Biochemist: The target is a TetR/AcrR family transcriptional regulator from Pseudomonadota: MNAATASLRQPAEARQAEMVQAVLALAAQQEPASITTTDIAKAIGLSQGAVFRHFPSKQAIWLNVAQWLEATLLPLIQTAATSSPDPLESLGNIFRAHLQFVQENPGVPRFIFHELQQPADSPVKQQVAGMLQGYSGILIRVLQQAKAQGQVLPELDERSAATLFIGSIQGLVMQSMLAGFPALQPLIAGVLALYLRAICKDMSE

The starting minibinder is: SKEEDNELFILLIGLRGMLDRNKVYSKNPDKYKNTDVKPITPEEYDKVKKFVEEADVSKFSEENKKLYEQVKKEFDELEKKKS

In silico complex, binder last:
């Protein structure tokens, strides 16, 4: 690859991603509701008018962040889901990849929980719901593989197990907003081990 | 520590899973050849072998000792078939 080829990348999509990253960096440091187009413009060296063309409202900001999240997180989860021919190893890899993603993107949970607390339905909530459905689908397929391989309880309800998996990560993420991620690091293996104990076949077998 | 015990549990569950998967595949390869159920890879086999040969079981919790014994039993059976 030469420099001329790299400079011909689609500037509009790269610009959109840059703005989303600026929003997420700001959300790591301040209330999501307080983020303005002026704050974003300063962070990336653009005029407020240029930012406004991409984010003509606060809802547009949040929707772009939610779209970016789905486009980033789901491929990460899918890659981890196929990371091993052993589905239980893949589940562990999904768990760790999701938590690492949150640790690297601390503005994401602040934004998501802020939006989920709003009582009205919204395009942002619909985007997040679609992402969670996709994530659940990935987990269900991995759990079905584990069942076919005799590794988990044959009566396991894959939907409940997928919900518990995501819920356990969400719980850790919520607590990290209170105590910081380093305080939770010792618990990550413990939570995953508890999950595996709940779904795996009896050790007496 | 508890964290180390939990990480070992997760590792042992994964090793058991590799052996379980191989056993399921080996019983009916034609049923699984176009599925996600795959035989143990050489890399996975070496991982289990190295762990079984190098493990210091004296450090393990009772739970992890039981799980280790399941892994070792299944690996020894697999190794017999290869010899």
């Amino acid at each position: 690859m030469n420099a001329a080829t790299a400079s011909l990348r689609q500037p509009a999509e790269a610009r959109q991603a840059e703005m989303v990253q600026a929003v997420l960096a700001l959300a790591a440091q301040q209330e999501p509701a307080s983020i303005t187009t002026t704050d974003i413009a300063k962070a990336i060296g653009l005029s407020q008018g240029a930012v406004f063309r991409h984010f003509p409202s606060k809802q547009a900001i949040w929707l772009n962040v939610a779209q970016w999240l789905e486009a980033t997180l789901l491929p990460l989860i899918q890659t981890a889901a196929t990371s091993s021919p052993d589905p239980l190893e893949s589940l562990g890899n999904i768990f760790r990849a999701h938590l690492q993603f949150v640790q690297e993107n601390p503005g994401v949970p602040r934004f998501i929980f802020h939006e989920l607390q709003q009582p009205a339905d919204s395009p942002v909530k619909q985007q997040v719901a679609g992402m969670l459905q996709g994530y659940s689908g990935i987990l269900i397929r991995v759990l079905q593989q584990a069942k076919a391989q005799g590794q988990v309880l044959p009566e396991l309800d894959e939907r409940s197990a997928a919900t518990l998996f995501i819920g356990s990560i969400q719980g850790l993420v919520m607590q990290s907003m209170l105590a910081g991620f380093p305080a939770l690091q010792p618990l990550i293996a413990g939570v995953l081990a508890l999950y595996l104990r709940a779904i795996c076949k009896d050790m007496s077998e | 520590s508890k964290e180390e015990d939990n990480e070992l549990f997760i590792l042992l569950i994964g090793l058991r899973g590799m052996l379980d998967r191989n056993k399921v595949y080996s019983k009916n390869p034609d049923k699984y050849k176009n599925t996600d159920v795959k035989p143990i890879t050489p890399e996975e086999y070496d991982k289990v072998k190295k762990f079984v040969e190098e493990a210091d079981v004296s450090k393990f919790s009772e739970e992890n000792k039981k799980l280790y014994e399941q892994v070792k039993k299944e690996f020894d059976e697999l190794e017999k078939k290869k010899s």

Every structure and effect we discuss is predicted, with no measurements involved.

The first mutant is F9Q/R16Q/Q70V. In binder helix 1, F9 rests on target A193 and R197, and R16 hydrogen-bonds to the backbone of target K201. In helix 3, Q70 bonds to the backbone of target M203. How does it bind?

Structural biologist: Far more weakly than the start, by prediction, so the start remains the incumbent. No reliable pose emerges. Losing an aromatic surface and changing two hydrogen-bonding side chains could each contribute.

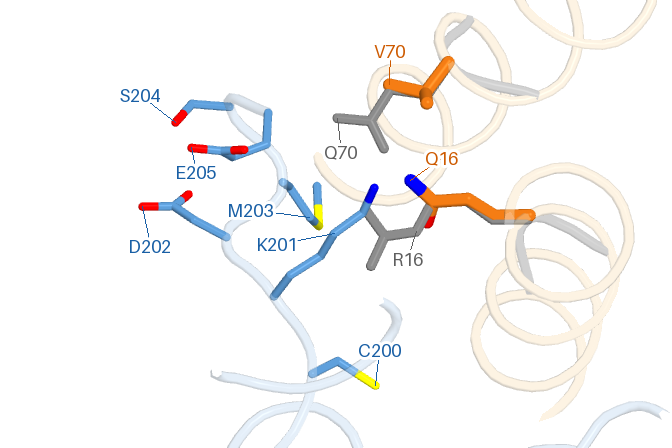
R16Q and Q70V overlaid on the earlier pose near target K201 and M203, with old side chains gray, new ones orange and target residues blue. These views use one predicted model apiece and draw its polar contacts as dashes; the description keeps to bonds found in a majority of the models.

Biochemist: Rate E3M/R16I, both in helix 1. E3 lies against target P186, and R16 bonds to target K201 despite their like charges.

Structural biologist: It is predicted to hurt, and its placement is uncertain. Isoleucine removes the repulsion, but its side chain cannot hydrogen-bond, which may be a poor trade. E3M could also be responsible.

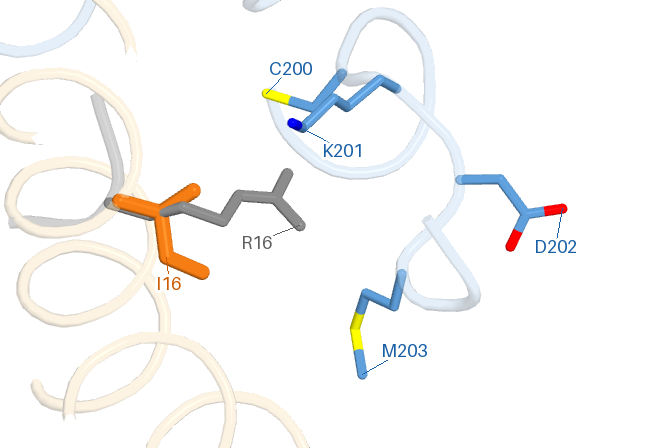
R16I overlaid on the earlier pose, beside target C200 through M203.

Biochemist: Suppose someone swaps in D20I/E74Y. D20, in helix 1, forms a salt bridge with target K201, while E74, in helix 3, has no lasting contact. An upgrade?

Structural biologist: Yes, a large predicted upgrade, and it becomes the incumbent. I20 settles against target M203, which Y74 grazes and binder R16 now reaches too. Nonpolar surface around that methionine may be worth more than an exposed salt bridge. Both mutations also remove negative charge, and neither can take sole credit.

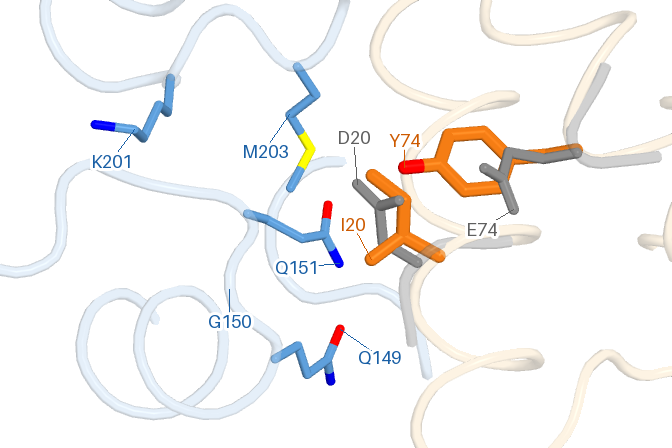
D20I and E74Y with target Q149 through Q151, K201 and M203.

Biochemist: How does D36G/D46E stack up? Loop residue D36 hydrogen-bonds to target Q145, and D46, in helix 2, has no regular partner.

Structural biologist: Behind the incumbent, as modelled. Neither new residue holds a target contact. The likely cost is the missing bond, perhaps along with a floppier loop from glycine.

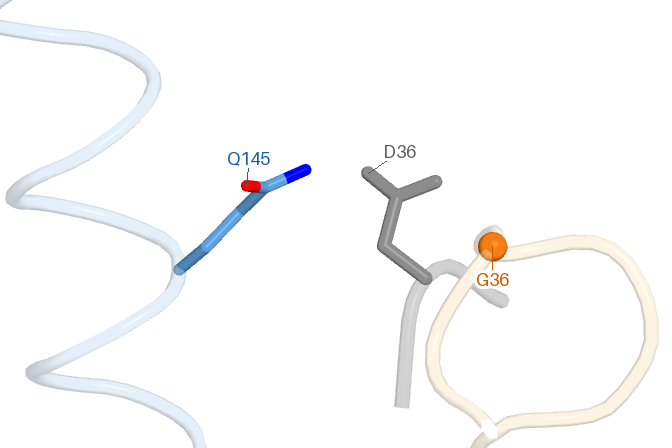
D36G beside target Q145.

Biochemist: Does N6A/E43K/Q70E push affinity up or down? N6, in helix 1, touches target A189, G190 and A193. Q70 touches target M203, and E43, in helix 2, makes no steady contact.

Structural biologist: Neither direction, the predictions suggest, so the incumbent stays. A6 keeps only target A189, E70 lets go, and K43 stays free, while binder V37 gains target Q149. The lost contacts seem dispensable, unless opposing effects cancel.

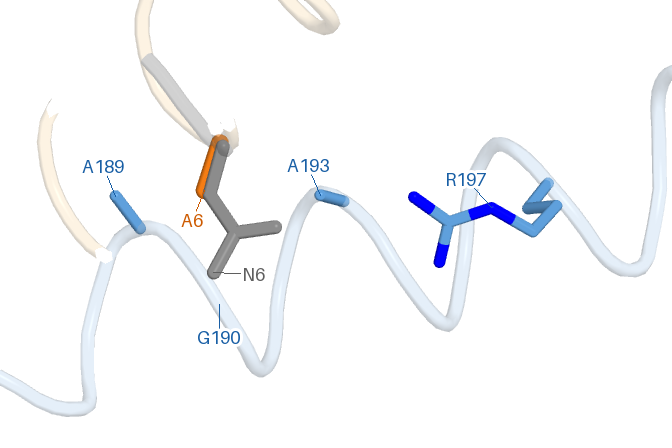
N6A with target A189, G190 and A193.

Biochemist: Describe how G14I/V37I binds. G14, in helix 1, skims target D86 and E89, and loop residue V37 only brushes target Q149.

Structural biologist: It is expected to bind more tightly, and both mutations carry forward. I14 leans on target E89, I37 meets target A148 and Q149, and binder M18 gains a backbone hydrogen bond to target D86. The larger side chains plausibly fill spare room, and replacing glycine may steady the helix.

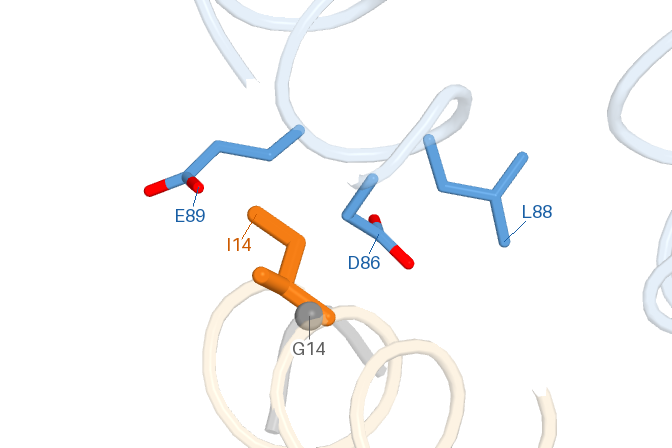
G14I with target D86, L88 and E89.

Biochemist: Does V24K/Y32A help, hurt or do nothing? V24, in helix 1, currently touches target Q149, while loop residue Y32 has no persistent target partner.

Structural biologist: It helps in the prediction, making it the new incumbent. K24 keeps the same partner and A32 has none. Elsewhere, binder I13, I14 and T41 pick up target L196, L88 and P85 respectively, though M18 loses its hydrogen bond. A subtle reseating may explain more than either mutated site does.

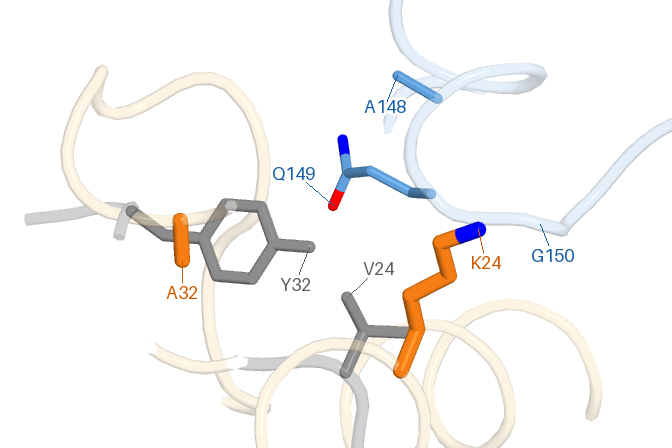
V24K and Y32A with target A148, Q149 and G150.

Biochemist: Would N6A/I13V/K47R be an upgrade? N6 still touches target A189, G190 and A193. I13, in helix 1, sits on target L196, and K47, in helix 2, makes a salt bridge with target E89.

Structural biologist: Yes, a computed upgrade, and all three are kept. A6 retains only target A189, while V13 and R47 preserve their predecessors' contacts, so the contacts don't explain the gain. N6A also appears in the earlier neutral mutant, which hints at the other two mutations without proving their role.

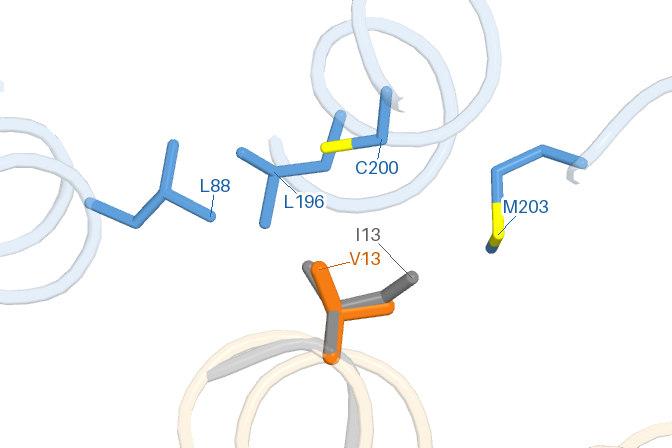
I13V among target L88, L196, C200 and M203.

Biochemist: Where does E3L/F9Y stand against this incumbent? E3 only grazes target Q185, P186 and A189, whereas F9 nestles against target A193, R197 and M203.

Structural biologist: Behind it, by prediction. L3 stays peripheral. Y9 and binder L67 both lack contact with target M203, and binder R16 and K38 lose their hydrogen bonds. The added hydroxyl may fit poorly where the plain ring sits.

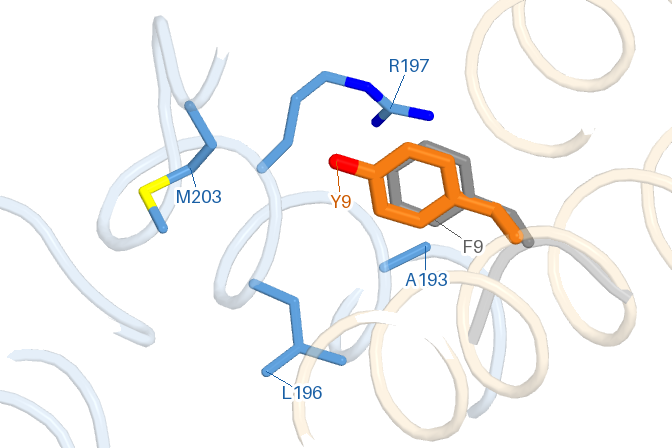
F9Y with target A193, L196, R197 and M203.

Biochemist: I'd welcome your opinion on E3I/K38I. E3 is at the fringe, and loop residue K38 bonds through its backbone to target Q149. Is affinity up or down?

Structural biologist: Down, as computed. I3 reaches target P186 and I38 reaches target P85, but the hydrogen bond disappears. Since that bond uses the backbone, the branched side chain may be reshaping the loop.

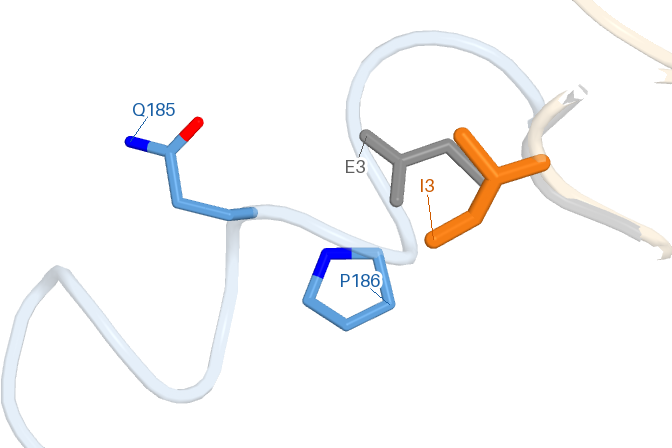
E3I beside target Q185 and P186.

Biochemist: How does A6V/R21F bind by comparison? A6 touches target A189. R21, also in helix 1, forms a salt bridge with target D86 and lies along target Q149 and Q151.

Structural biologist: Much more weakly, the modelling says, with no dependable pose to inspect. Phenylalanine cannot replace arginine's charge pairing in that polar patch, and valine might crowd position 6. Their effects can't be separated.

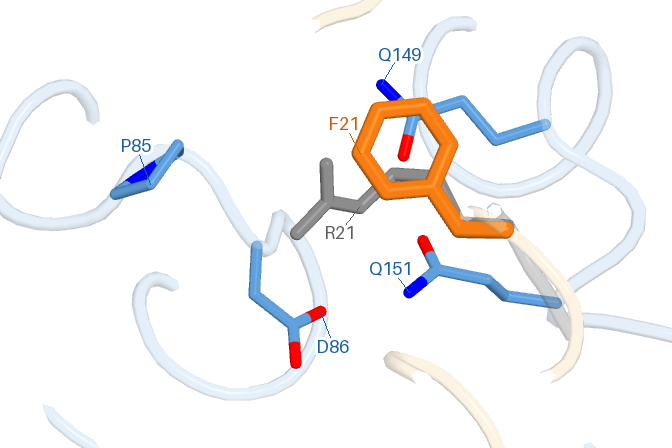
R21F with target P85, D86, Q149 and Q151.

Biochemist: Rate A6S/I14T/G17L, all in helix 1. A6 and I14 touch target A189 and E89 respectively, and the G17 backbone bonds to target Q151.

Structural biologist: It is predicted to hurt badly. S6 and T14 keep those partners. L17 presses on target D86, L88 and Q151 without the hydrogen bond, while binder V13, M18 and I20 lose contacts. I suspect leucine props the helix away from the target, though the two polar replacements may contribute.

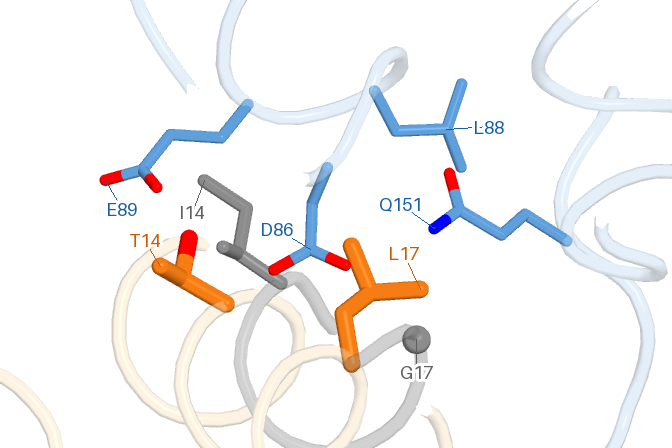
G17L and I14T with target D86, L88, E89 and Q151.

Biochemist: Suppose K24F/V52L/E63S goes in. K24 now bonds to the backbone of target A148 and touches target Q149. V52, in helix 2, has no stable contact, and E63, in helix 3, pairs with target R197. Is that an upgrade?

Structural biologist: No, a predicted downgrade. F24 keeps target Q149 but loses the bond, S63 turns a salt bridge into a hydrogen bond, and L52 remains unengaged. Weaker polar anchoring is a reasonable explanation.

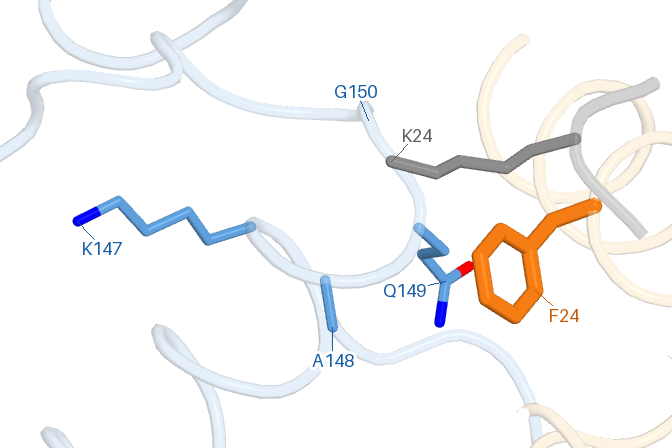
K24F beside target K147 through G150.

Biochemist: How does E3R/V13L/I37L compare? V13 rests on target L196, I37 now just skims target A148 and Q149, and E3 remains marginal.

Structural biologist: It falls behind the incumbent in the modelling. All three positions keep their neighbours, but binder R21 loses packing against target D86, K38 its hydrogen bond, and L67 its contact with target M203. Altered shapes may nudge the binder, though the local contacts reveal no culprit.

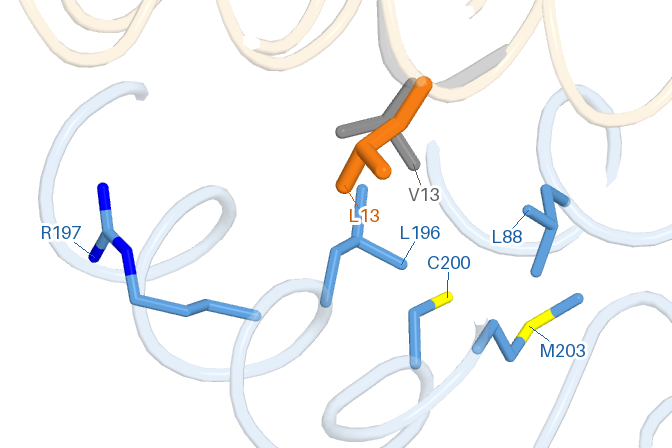
V13L among target L88, L196, C200 and M203.

Biochemist: Which way does R16Q/K38T move affinity? R16 bonds to the backbone of target K201, and the backbone of K38 bonds to target Q149.

Structural biologist: Down, by prediction. Q16 lies against target M203, T38 hardly reaches target P85 and Q149, and both original bonds vanish. New bonds from binder R21 and D36 to target Q149 apparently fail to compensate.

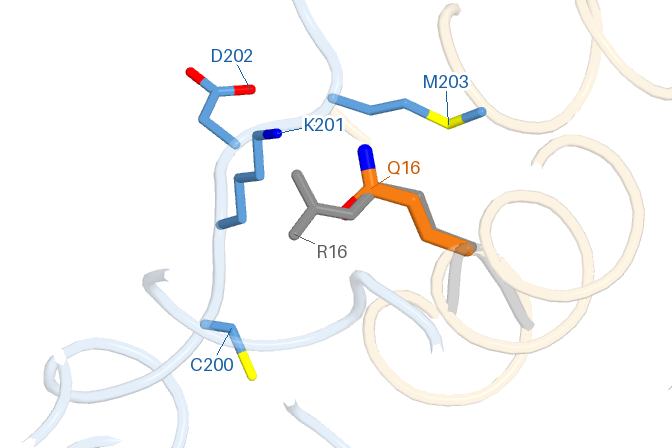
R16Q beside target C200 through M203.

Biochemist: Describe the binding of E7D/F9W. E7, in helix 1, lightly touches target A189, and F9 has target A193, R197 and M203 around it.

Structural biologist: It is expected to be far weaker than the incumbent's. D7 stays marginal. W9 trades target M203 for L196, while binder V13 loses that leucine and R16 loses its hydrogen bond. The bigger ring probably displaces its neighbours, and aspartate may also weaken the helix.

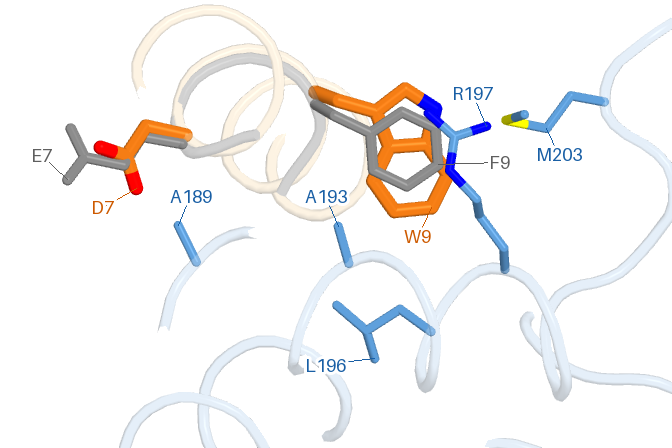
F9W and E7D with target A189, A193, L196, R197 and M203.

Biochemist: And E3F/I20V: helpful, harmful or neutral? E3 brushes target Q185, P186 and A189, and I20 now sits against target G150.

Structural biologist: Harmful, as predicted. F3 makes fuller contact with target P186 and A189, but V20 only skims target Q149, G150 and M203. Binder F9 and L67 also lose that methionine. Extra packing at the edge seemingly cannot offset the looser fit elsewhere.

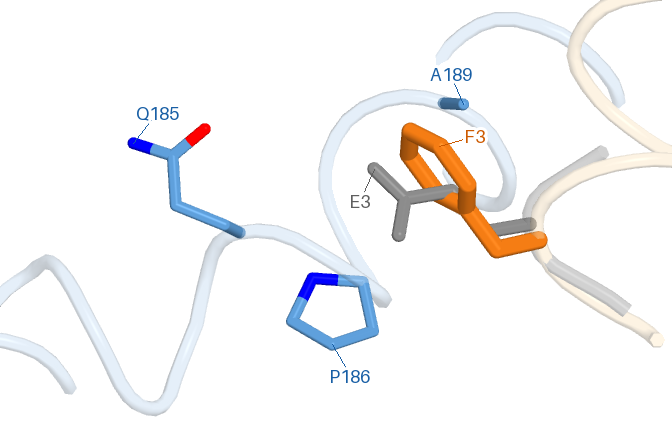
E3F with target Q185, P186 and A189.

Biochemist: Which design comes out best overall?

Structural biologist: The incumbent carrying N6A/I13V/G14I/D20I/V24K/Y32A/V37I/K47R/E74Y. It is predicted to bind far better than the start, with a confidently modelled interface. Its sequence is: SKEEDAELFILLVILRGMLIRNKKYSKNPDKAKNTDIKPITPEEYDRVKKFVEEADVSKFSEENKKLYEQVKKYFDELEKKKS

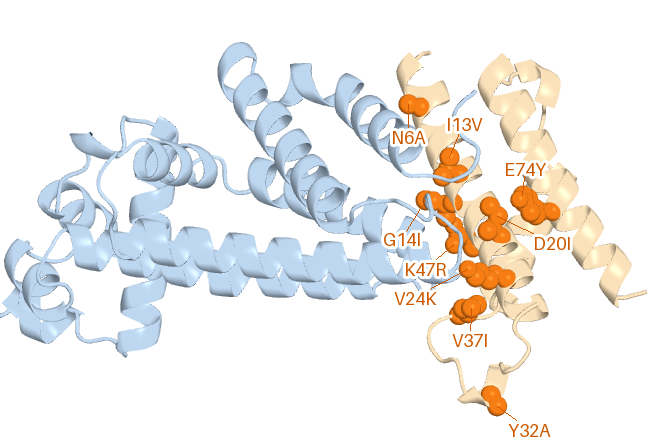
The whole final complex, with the target pale blue, the binder pale orange and side chains that differ from the start as orange spheres.

Biochemist: So what does this target want from a binder?

Structural biologist: The predictions favor a closely fitted, largely nonpolar face on helix 1. Binder A6, F9, I10 and V13 cover the target helix from A189 to R197, while binder I14 and I20 meet target E89 and G150. Glycine at binder position 17 seems to allow a close approach to target Q151, and binder F9 and L67 share target M203.

Around that face, they favor polar anchors. Binder R21, R47 and E63 form salt bridges with target D86, E89 and R197 respectively. The long side chains of binder R16 and K24 reach the target backbone, and the loop backbone at K38 bonds to target Q149.

Because the mutations come in groups, the warnings are inferences. The predictions lean against enlarging or adding polarity to F9, putting bulk at G17, shortening I20, or giving up those anchors or the loop's D36. No mutant that changes peripheral E3 comes out ahead, even when it gains contact there.